# A Minibinder Against a YdhG-like Domain, One Substitution at a Time

## The target

The target is a YdhG-like domain-containing protein from Bacteria; the sequence used here may be only one domain of it.

Target sequence: MNAKPTDIDGYLSAVPDDARATLEKLRRTIKAVAPGAVESVSYGVPTFKYQGRPLIYIGAAKNHCAIYGMNVGAYQDELAAYDTAKGTIRFPPNEPPPKALVKKLVSDRLAEIDAAATGRKRKKPDPGTPVRRRPPGEGESVRATRAEGGMDAGAST

The structures are computed models, and every effect on binding below comes from a calculated interface score, not from an experiment.

## The site and the starting binder

The site mixes greasy and charged surface. Y43, V45, Y57, A61 and Y68 offer aromatic and small nonpolar faces. Around them stand basic residues, R53, K86, R90 and R109, and one acidic residue, E112.

The starting binder is a 92-residue helical minibinder.

Starting sequence: HEEEEEEEEFFRLLDEFMGILGDLESFSREALYEILRAMIEVYRRAGEREEAEKLEKILEIVKSGNYTEEERERMLKEIEEILERVRERRRQ

Predicted structure:
């Protein structure tokens, strides 16, 4: 078999310049959120592991970049503009997910790994505040424009 | 509870493989080989011997390096079917 990159710098040297710049930004964001994570190359892509477990993978394909290893279903609203499948988020090199979303993805995965290590359930069924909804600045009026077809008429009887 | 979290981690790992495999036009044959070896080991540890044997047959094709883009897509579809059978069985 031909040699494959053994570290992220070697991998990045072989990708197009726009993908490389974007993956380097992702790398910095991941390292900032997860300073205890270890970088490597696994399965032919940049890999970050935390406590010996996969945290996140990133990479470049022919015409896009991708983030792998994410629970994409939990972020469907935030990822609506992206091509997603199973554990993968695909995006053009010049249109990566916002940094804040990447930080959230990584932070949530860190919490999952920490919970598994301690045996703690991450989602405790804490019933929300009882009936007393102190509606914060939810701005419940803001959706009114969508209501023209459904809300104002509701039922068309 | 803890067993459900480990099962979820198992399927997360398999979904990672499927995502990476779907991008194979840009990945080397070595990467595909490495992914299949990892899936086979995961399935054997999980007691999915029959499915692991099916993955091993695909691995031999990959080792040979003799496959077209269409053959790669069929292999990915077959791998996905294996994944779904295991997922369905374990959710029951």

Its helix 1 does much of the work. E9 forms salt bridges with the target's R53 and R109, R12 pairs with E112, and D23 pairs with R90. Helix 2 lies against Y43, and helix 4 adds a salt bridge from E84 to K86. In what follows, "position" always refers to the binder. Each step is compared with the running best, which at first is this starting design.

## Step 1: D to L at position 15, E to M at position 25, I to L at position 35

Q: D15 on helix 1 packs against the target's K86, E25 in the following loop only grazes K62, and I35 on helix 2 packs on Y43. What do three greasy replacements do together?

A: The trio is predicted to diminish binding, so the running best stays. The model gives no trustworthy placement for the new side chains. One plausible factor is the loss of negative charge near K86, but the three substitutions are not separated.

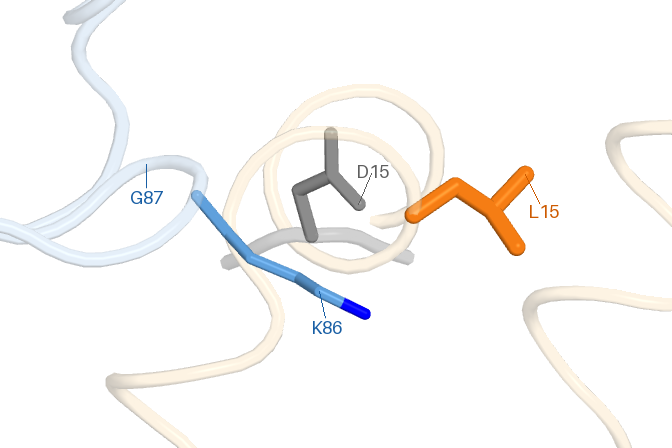
D to L at position 15, laid onto the earlier pose, near K86 and G87; old side chain gray, new one orange, target residues blue. Only one of the repeated predictions is pictured each time, with dashes for its possible hydrogen bonds; the text counts only contacts that most of the models share.

## Step 2: E to A at position 9

Q: E9 on helix 1 holds salt bridges with the target's R53 and R109. What if it shrinks to A?

A: Binding is predicted to diminish, and E9 stays. No reliable new pose is available, but the likely reason is simple: A has no charge with which to pair either arginine.

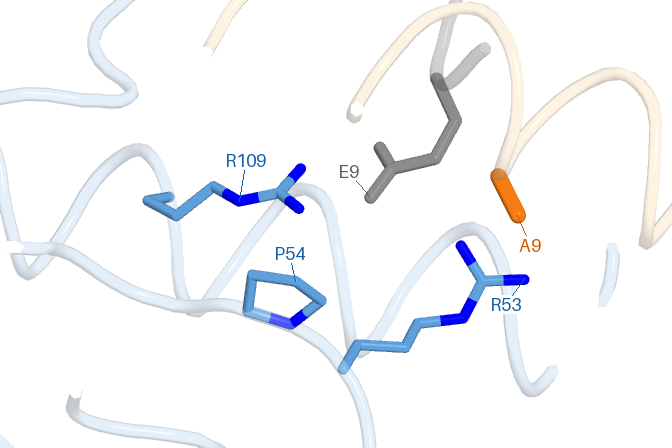
E to A at position 9, laid onto the earlier pose, with R53, P54 and R109.

## Step 3: E to L at position 34

Q: On helix 2, the side chain of E34 hydrogen-bonds to the backbone of the target's Y43 and packs on that residue too. Can L, similar in size but nonpolar, stand in?

A: This substitution is predicted to diminish binding strongly, and it is dropped. The new contacts cannot be read with confidence. L probably fails because its side chain cannot form the hydrogen bond.

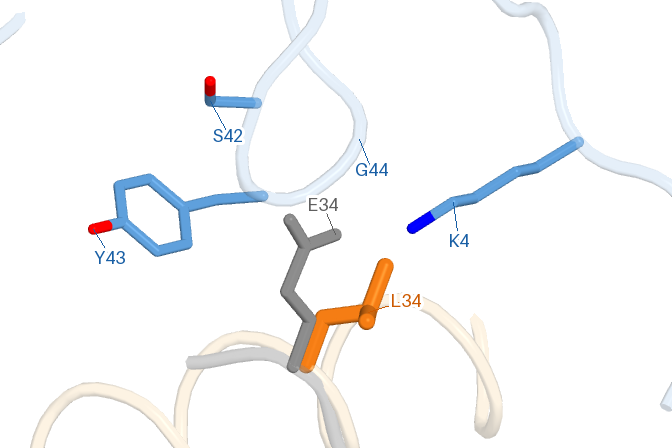
E to L at position 34, laid onto the earlier pose, with K4, S42, Y43 and G44.

## Step 4: D to Y at position 23

Q: D23, on helix 1, packs on the target's A61, H64 and Y68, hydrogen-bonds to H64 and Y68, and forms a salt bridge with R90. What does a large aromatic Y do there?

A: A large loss of binding is predicted, and D23 is kept. The variant has no dependable pose. Y is neutral, so the salt bridge to R90 cannot survive, which probably accounts for part of the drop.

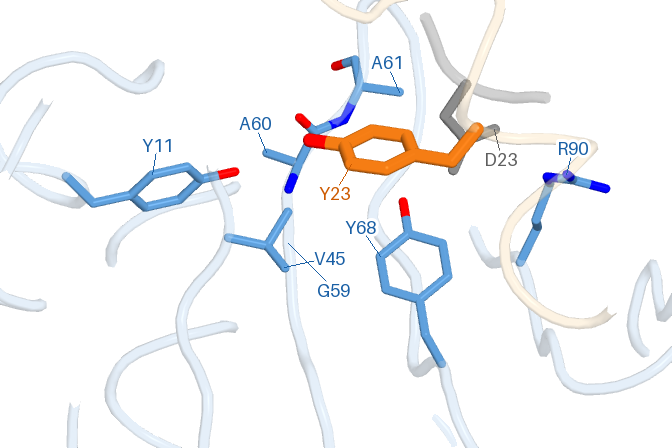
D to Y at position 23, laid onto the earlier pose, with Y11, V45, G59, A60, A61, Y68 and R90.

## Step 5: A to V at position 31

Q: A31 on helix 2 lightly touches the target's Y43 and G44. Does a slightly bigger nonpolar side chain help?

A: On this background, V is predicted to diminish binding, and the running best is unchanged. The modelled pose is too uncertain to show why.

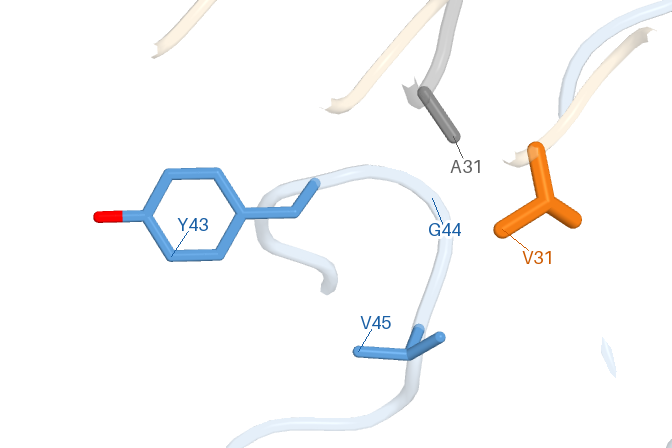
A to V at position 31, with Y43, G44 and V45.

## Step 6: I to M at position 35

Q: I35 on helix 2 packs on the target's Y43. What happens when the branched I gives way to the longer, unbranched M?

A: M is predicted to boost binding, and it becomes part of the running best. M35 still packs on Y43; the binder shifts, and its A31 now packs there as well. The flexible M side chain may simply suit the tyrosine better.

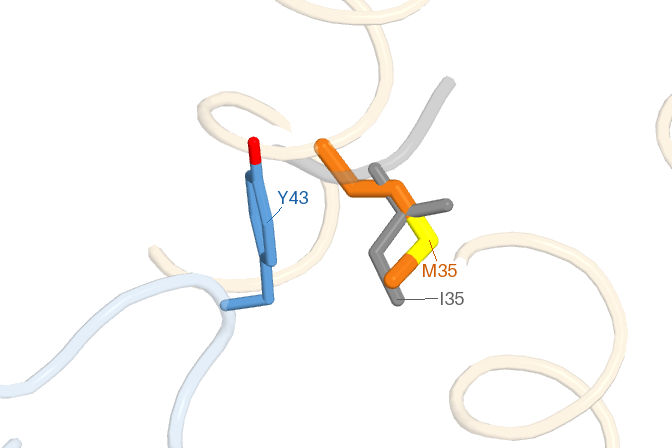
I to M at position 35, with Y43.

## Step 7: E to M at position 9, D to F at position 15

Q: Two acidic residues of helix 1 turn nonpolar: E9, paired with the target's R53 and R109, and D15, packed on K86. How does the binder respond?

A: The pair is predicted to diminish binding strongly, and neither substitution is kept. M9 and F15 make no steady contact with the target, the pose shifts, and R12 loses its salt bridge with E112. Lost negative charge beside basic residues is the likely cause, though the two effects cannot be divided.

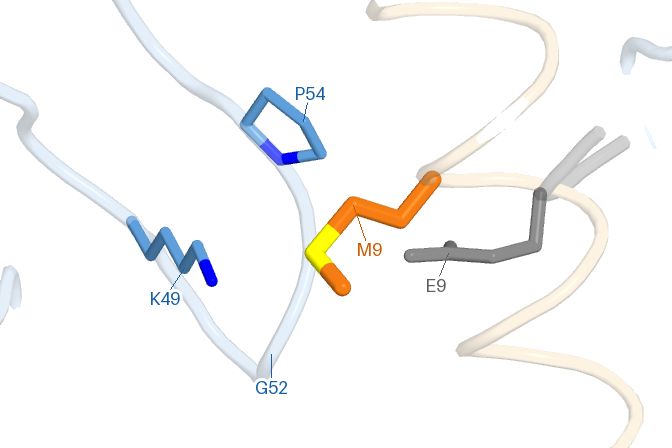
E to M at position 9, with the old binder laid onto the new pose, near K49, G52 and P54.

## Step 8: E to F at position 8, E to N at position 9

Q: Next to E9 and its two arginine salt bridges sits E8, which has no steady target contact. What if they become F and N?

A: Binding is predicted to diminish, so both reversals follow. F8 only grazes the target's R109 and A155, and N9 only grazes R53. The shifted pose has gains, with E5 bridging to R53, the backbone of G19 hydrogen-bonding to T88, and S26 packing on A61, but D23 no longer packs on R90. Neutral N probably gives up the charge pairing that E9 provides.

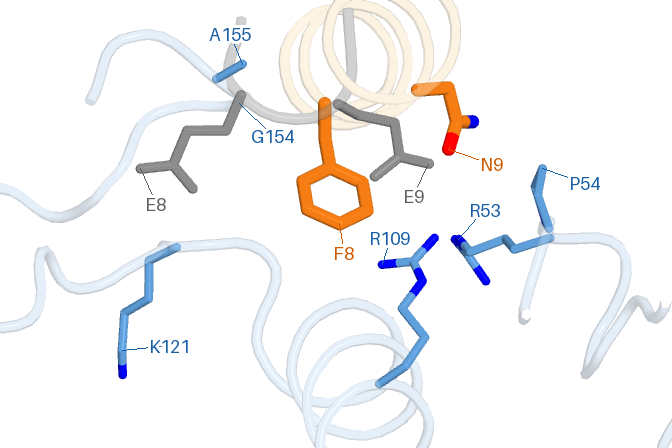
E to F at position 8 and E to N at position 9, with R53, P54, R109, K121, G154 and A155.

## Step 9: E to D at position 9, R to V at position 12, E to R at position 34

Q: E9 pairs with the target's R53 and R109. R12 packs on R109, despite the like charge, and bridges to E112. E34 packs on S42 and Y43 and hydrogen-bonds to the Y43 backbone. What follows when all three change?

A: A large drop in binding is predicted, and the running best stands. No new contact can be read reliably. V12 cannot form a salt bridge with E112, which may contribute, but the step does not say which substitution costs most.

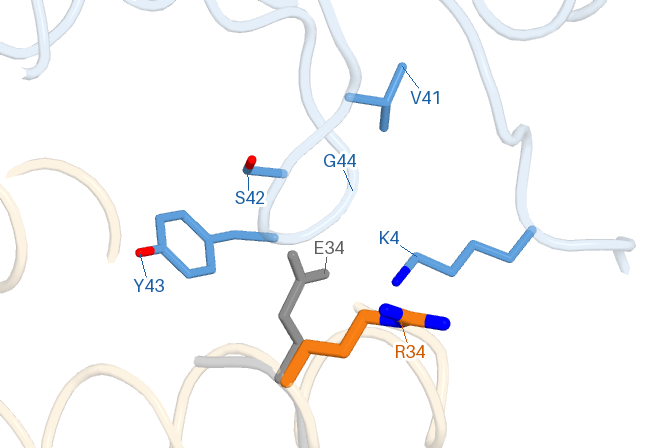
E to R at position 34, laid onto the earlier pose, with K4, V41, S42, Y43 and G44.

## Step 10: H to S at position 1, E to I at position 16

Q: H1 touches nothing on the target. E16, on helix 1, packs on the target's P54, Y57 and G69 and hydrogen-bonds to Y57. What if they become S and I?

A: The pair is predicted to boost binding and is carried forward. I16 keeps packing on Y57 and G69 but loses P54 and the hydrogen bond. Elsewhere, E9 loses its salt bridge with R53, and I20 its packing on Y57. A nonpolar side chain probably suits this tyrosine-lined spot; S1 still touches nothing, so I16 is the likelier source, though this is not isolated.

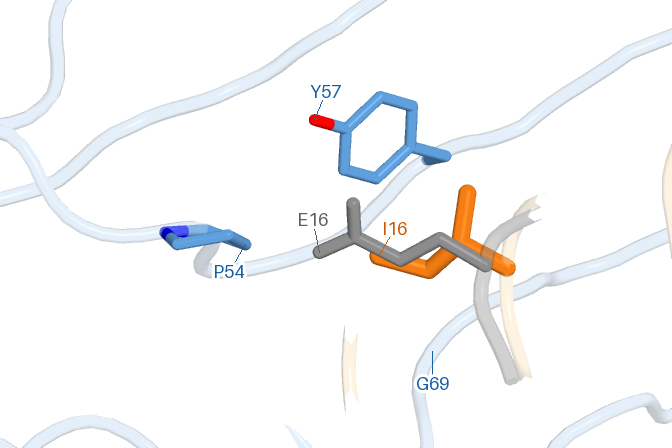
E to I at position 16, with the old binder laid onto the new pose, near P54, Y57 and G69.

## Step 11: D to Q at position 15, E to D at position 88

Q: D15 packs on the target's K86, while E88 on helix 4 has no steady target contact. Can D15 become neutral but stay polar while E88 shortens?

A: This pair is predicted to diminish binding, and the running best holds. Q15 merely grazes K86 and G87, and D88 still touches nothing. Losing a negative charge beside a lysine is a reasonable explanation, without proof that position 15 alone is responsible.

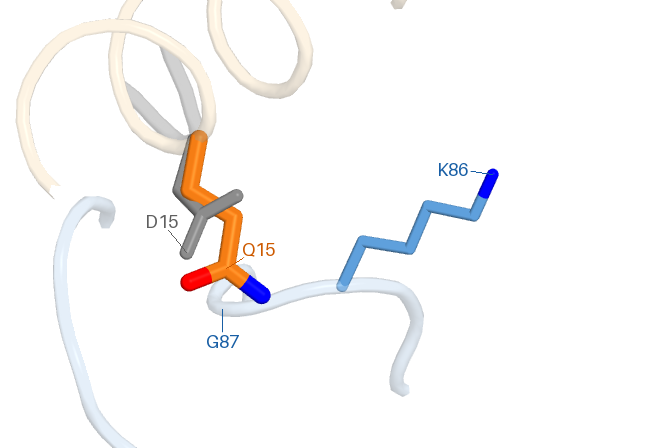
D to Q at position 15, with K86 and G87.

## Step 12: S to N at position 26

Q: S26, in the loop between helices 1 and 2, brushes the target's A61 and K62. Does a larger polar side chain matter?

A: Binding is predicted to stay about the same, and S26 is retained. The pose shifts and N26 has no steady contact. A residue that touched so little may have had little to lose.

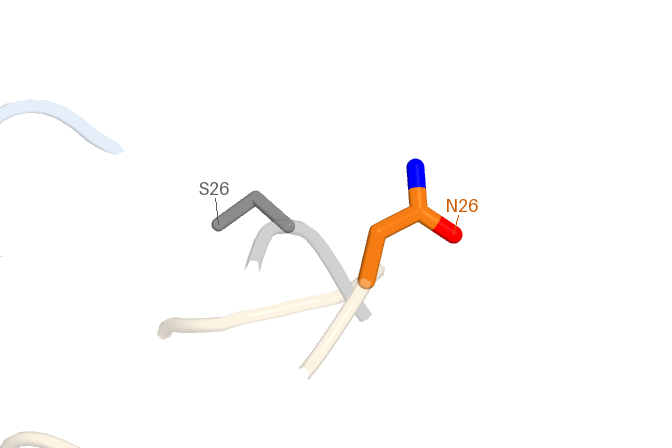
S to N at position 26, with the old binder laid onto the new pose; no target residue is close enough to be drawn.

## Step 13: E to I at position 5, E to M at position 25

Q: Near the start of helix 1, E5 forms a salt bridge with the target's R120; in the loop, E25 grazes K62. What if both lose their charge?

A: The double substitution is predicted to diminish binding and goes no further. Neither I5 nor M25 makes steady contact. The pose shifts, and neighbouring E6 takes up a salt bridge with R120, so that interaction is replaced and the contacts do not fully explain the loss.

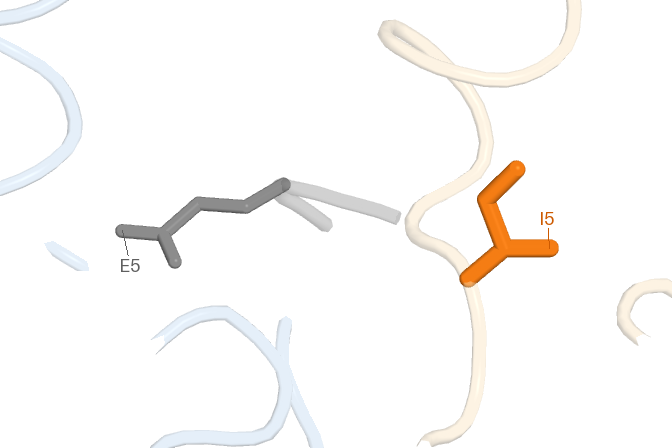
E to I at position 5, with the old binder laid onto the new pose; no target residue is close enough to be drawn.

## Step 14: F to W at position 17

Q: F17 on helix 1 packs on the target's Y43. What does the larger aromatic W do?

A: W is predicted to boost binding, and it joins the running best. W17 still packs on Y43 and now hydrogen-bonds to it too. That added polar contact, which F cannot make, may be what helps.

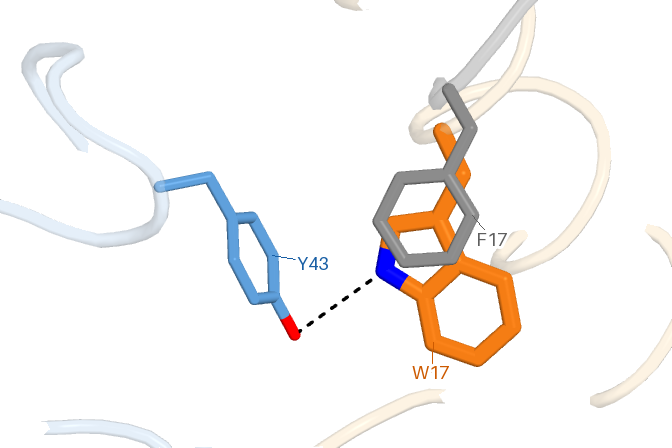
F to W at position 17, with Y43.

## Step 15: R to P at position 12, E to D at position 25

Q: R12 hydrogen-bonds to the backbone of the target's G69, packs on R109 and bridges to E112. E25 barely reaches K62. How do P and D fare in their places?

A: Binding is predicted to diminish strongly, and both are rejected. P12 packs on P54, as L13 now does, while D25 makes no steady contact. The pose shifts; E9 loses its packing on R53 and its salt bridge with R109, and E8 moves away from like-charged E112. P's lack of charge probably matters, though the substitutions came together.

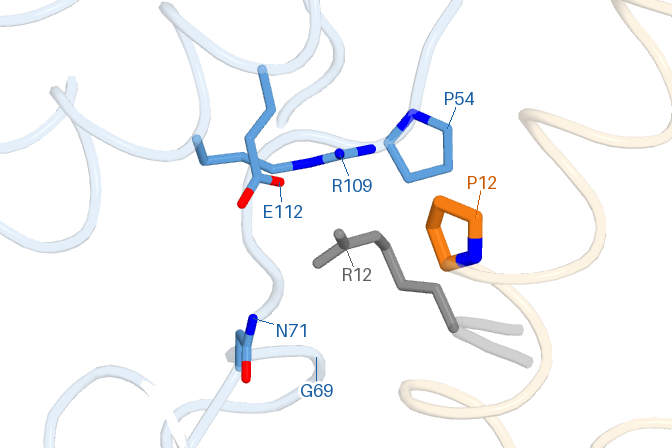
R to P at position 12, with P54, G69, N71, R109 and E112.

## Step 16: G to D at position 19, I to V at position 20, F to Q at position 27

Q: The backbone of G19 hydrogen-bonds to the target's R90, I20 packs on Y43, V45 and Y68, and F27 in the loop grazes Y43. What do D, V and Q do?

A: A large loss is predicted, and the running best remains. D19 keeps the backbone bond and adds packing on Y68 and T88 and a hydrogen bond to T88. V20, however, no longer reaches Y43, and Q27 has no steady contact. With the shift, W17 loses its hydrogen bond to Y43, E9 its packing on R53, and E8 its closeness to E112. Smaller V may cover the tyrosine less well, but no single substitution can be blamed.

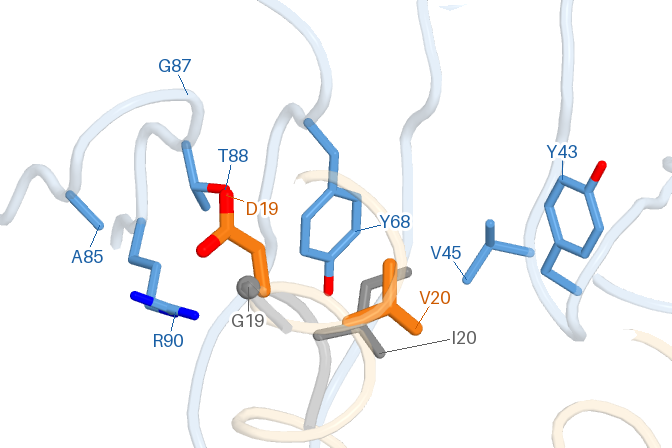
G to D at position 19 and I to V at position 20, with the old binder laid onto the new pose, near Y43, V45, Y68, A85, G87, T88 and R90.

## Step 17: I to L at position 16, M to L at position 35

Q: I16 packs on the target's Y57 and G69, and M35 packs on Y43. Is L an equal substitute at both?

A: The pair is predicted to diminish binding, so I16 and M35 stay. Yet L16 touches more, adding Y43 and Y68, L35 still packs on Y43, and F27 gains V45. Against that, W17 loses its hydrogen bond to Y43 and E9 its packing on R53. These mixed contacts do not settle the reason.

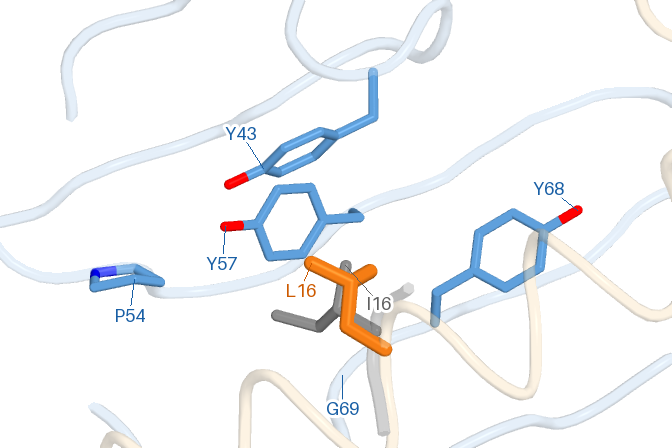
I to L at position 16, with Y43, P54, Y57, Y68 and G69.

## Step 18: L to M at position 13, L to F at position 24, A to V at position 31

Q: L13 on helix 1 grazes the target's P54, L24 in the loop has no steady contact, and A31 on helix 2 brushes Y43 and G44. What happens when all three change?

A: Together they are predicted to boost binding, and all three are adopted. M13 packs on Y43 and P54, F24 on V45, A60 and A61, and V31 on Y43 and G44. The pose shifts, I16 gains Y68, W17 loses its hydrogen bond to Y43, and E8 leaves E112. More nonpolar contact is the likely benefit, with the shares unknown.

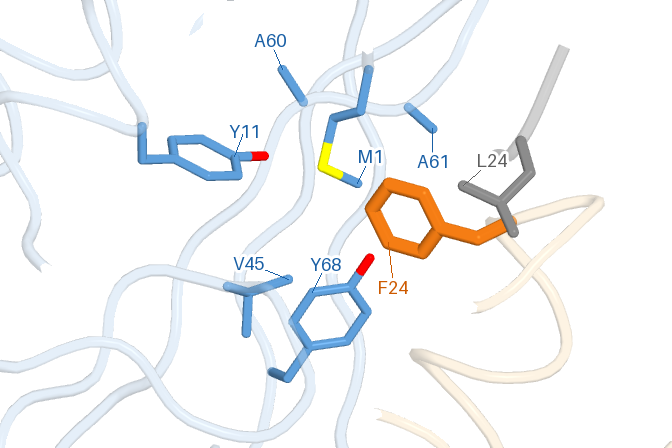
L to F at position 24, with M1, Y11, V45, A60, A61 and Y68.

## The overall best

The last running best is the overall best, and it is predicted to bind far more strongly than the start. It carries S1, M13, I16, W17, F24, V31 and M35.

Final sequence: SEEEEEEEEFFRMLDIWMGILGDFESFSREVLYEMLRAMIEVYRRAGEREEAEKLEKILEIVKSGNYTEEERERMLKEIEEILERVRERRRQ

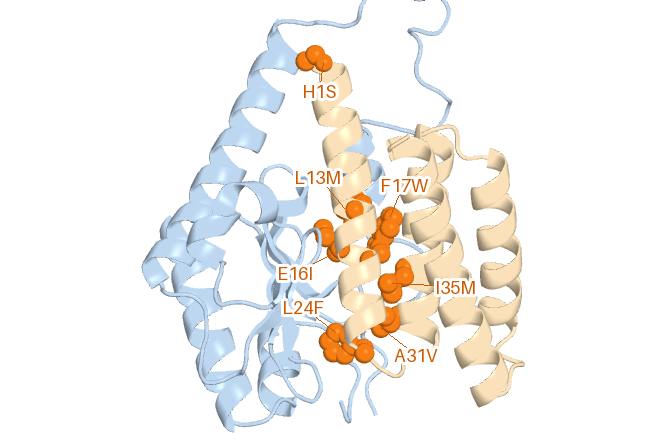
The whole final complex, with target pale blue, binder pale orange, and side chains that differ from the start as orange spheres.

## What this target wants from a binder

The predictions favor a nonpolar center with charges placed around it. At the center, the target's Y43 is met by M13, W17, I20, V31, M35 and A38. Position 17 favors W over F, and position 35 favors M over I; L at 35 appears only in losing combinations. At position 16, facing Y57, Y68 and G69, I looks better than E, though H1 changed in the same step. F24 covers V45, A60 and A61, but its own share of the gain is unknown.

The charged positions ask for more care. E9 faces R109, and losing its charge to A is predicted to hurt; M and N also lose, in combinations. D23 should stay acidic for R90, and E34 should keep a side chain that can bond to the Y43 backbone. R12, opposite E112, and D15, beside K86, also look worth keeping, although their replacements were always tested alongside others.

What to avoid, then, is trading these charges for greasy or neutral side chains. Context counts as well: V at position 31 is predicted to hurt alone in the starting design, yet belongs to a helpful trio later. A substitution's value depends on the binder around it.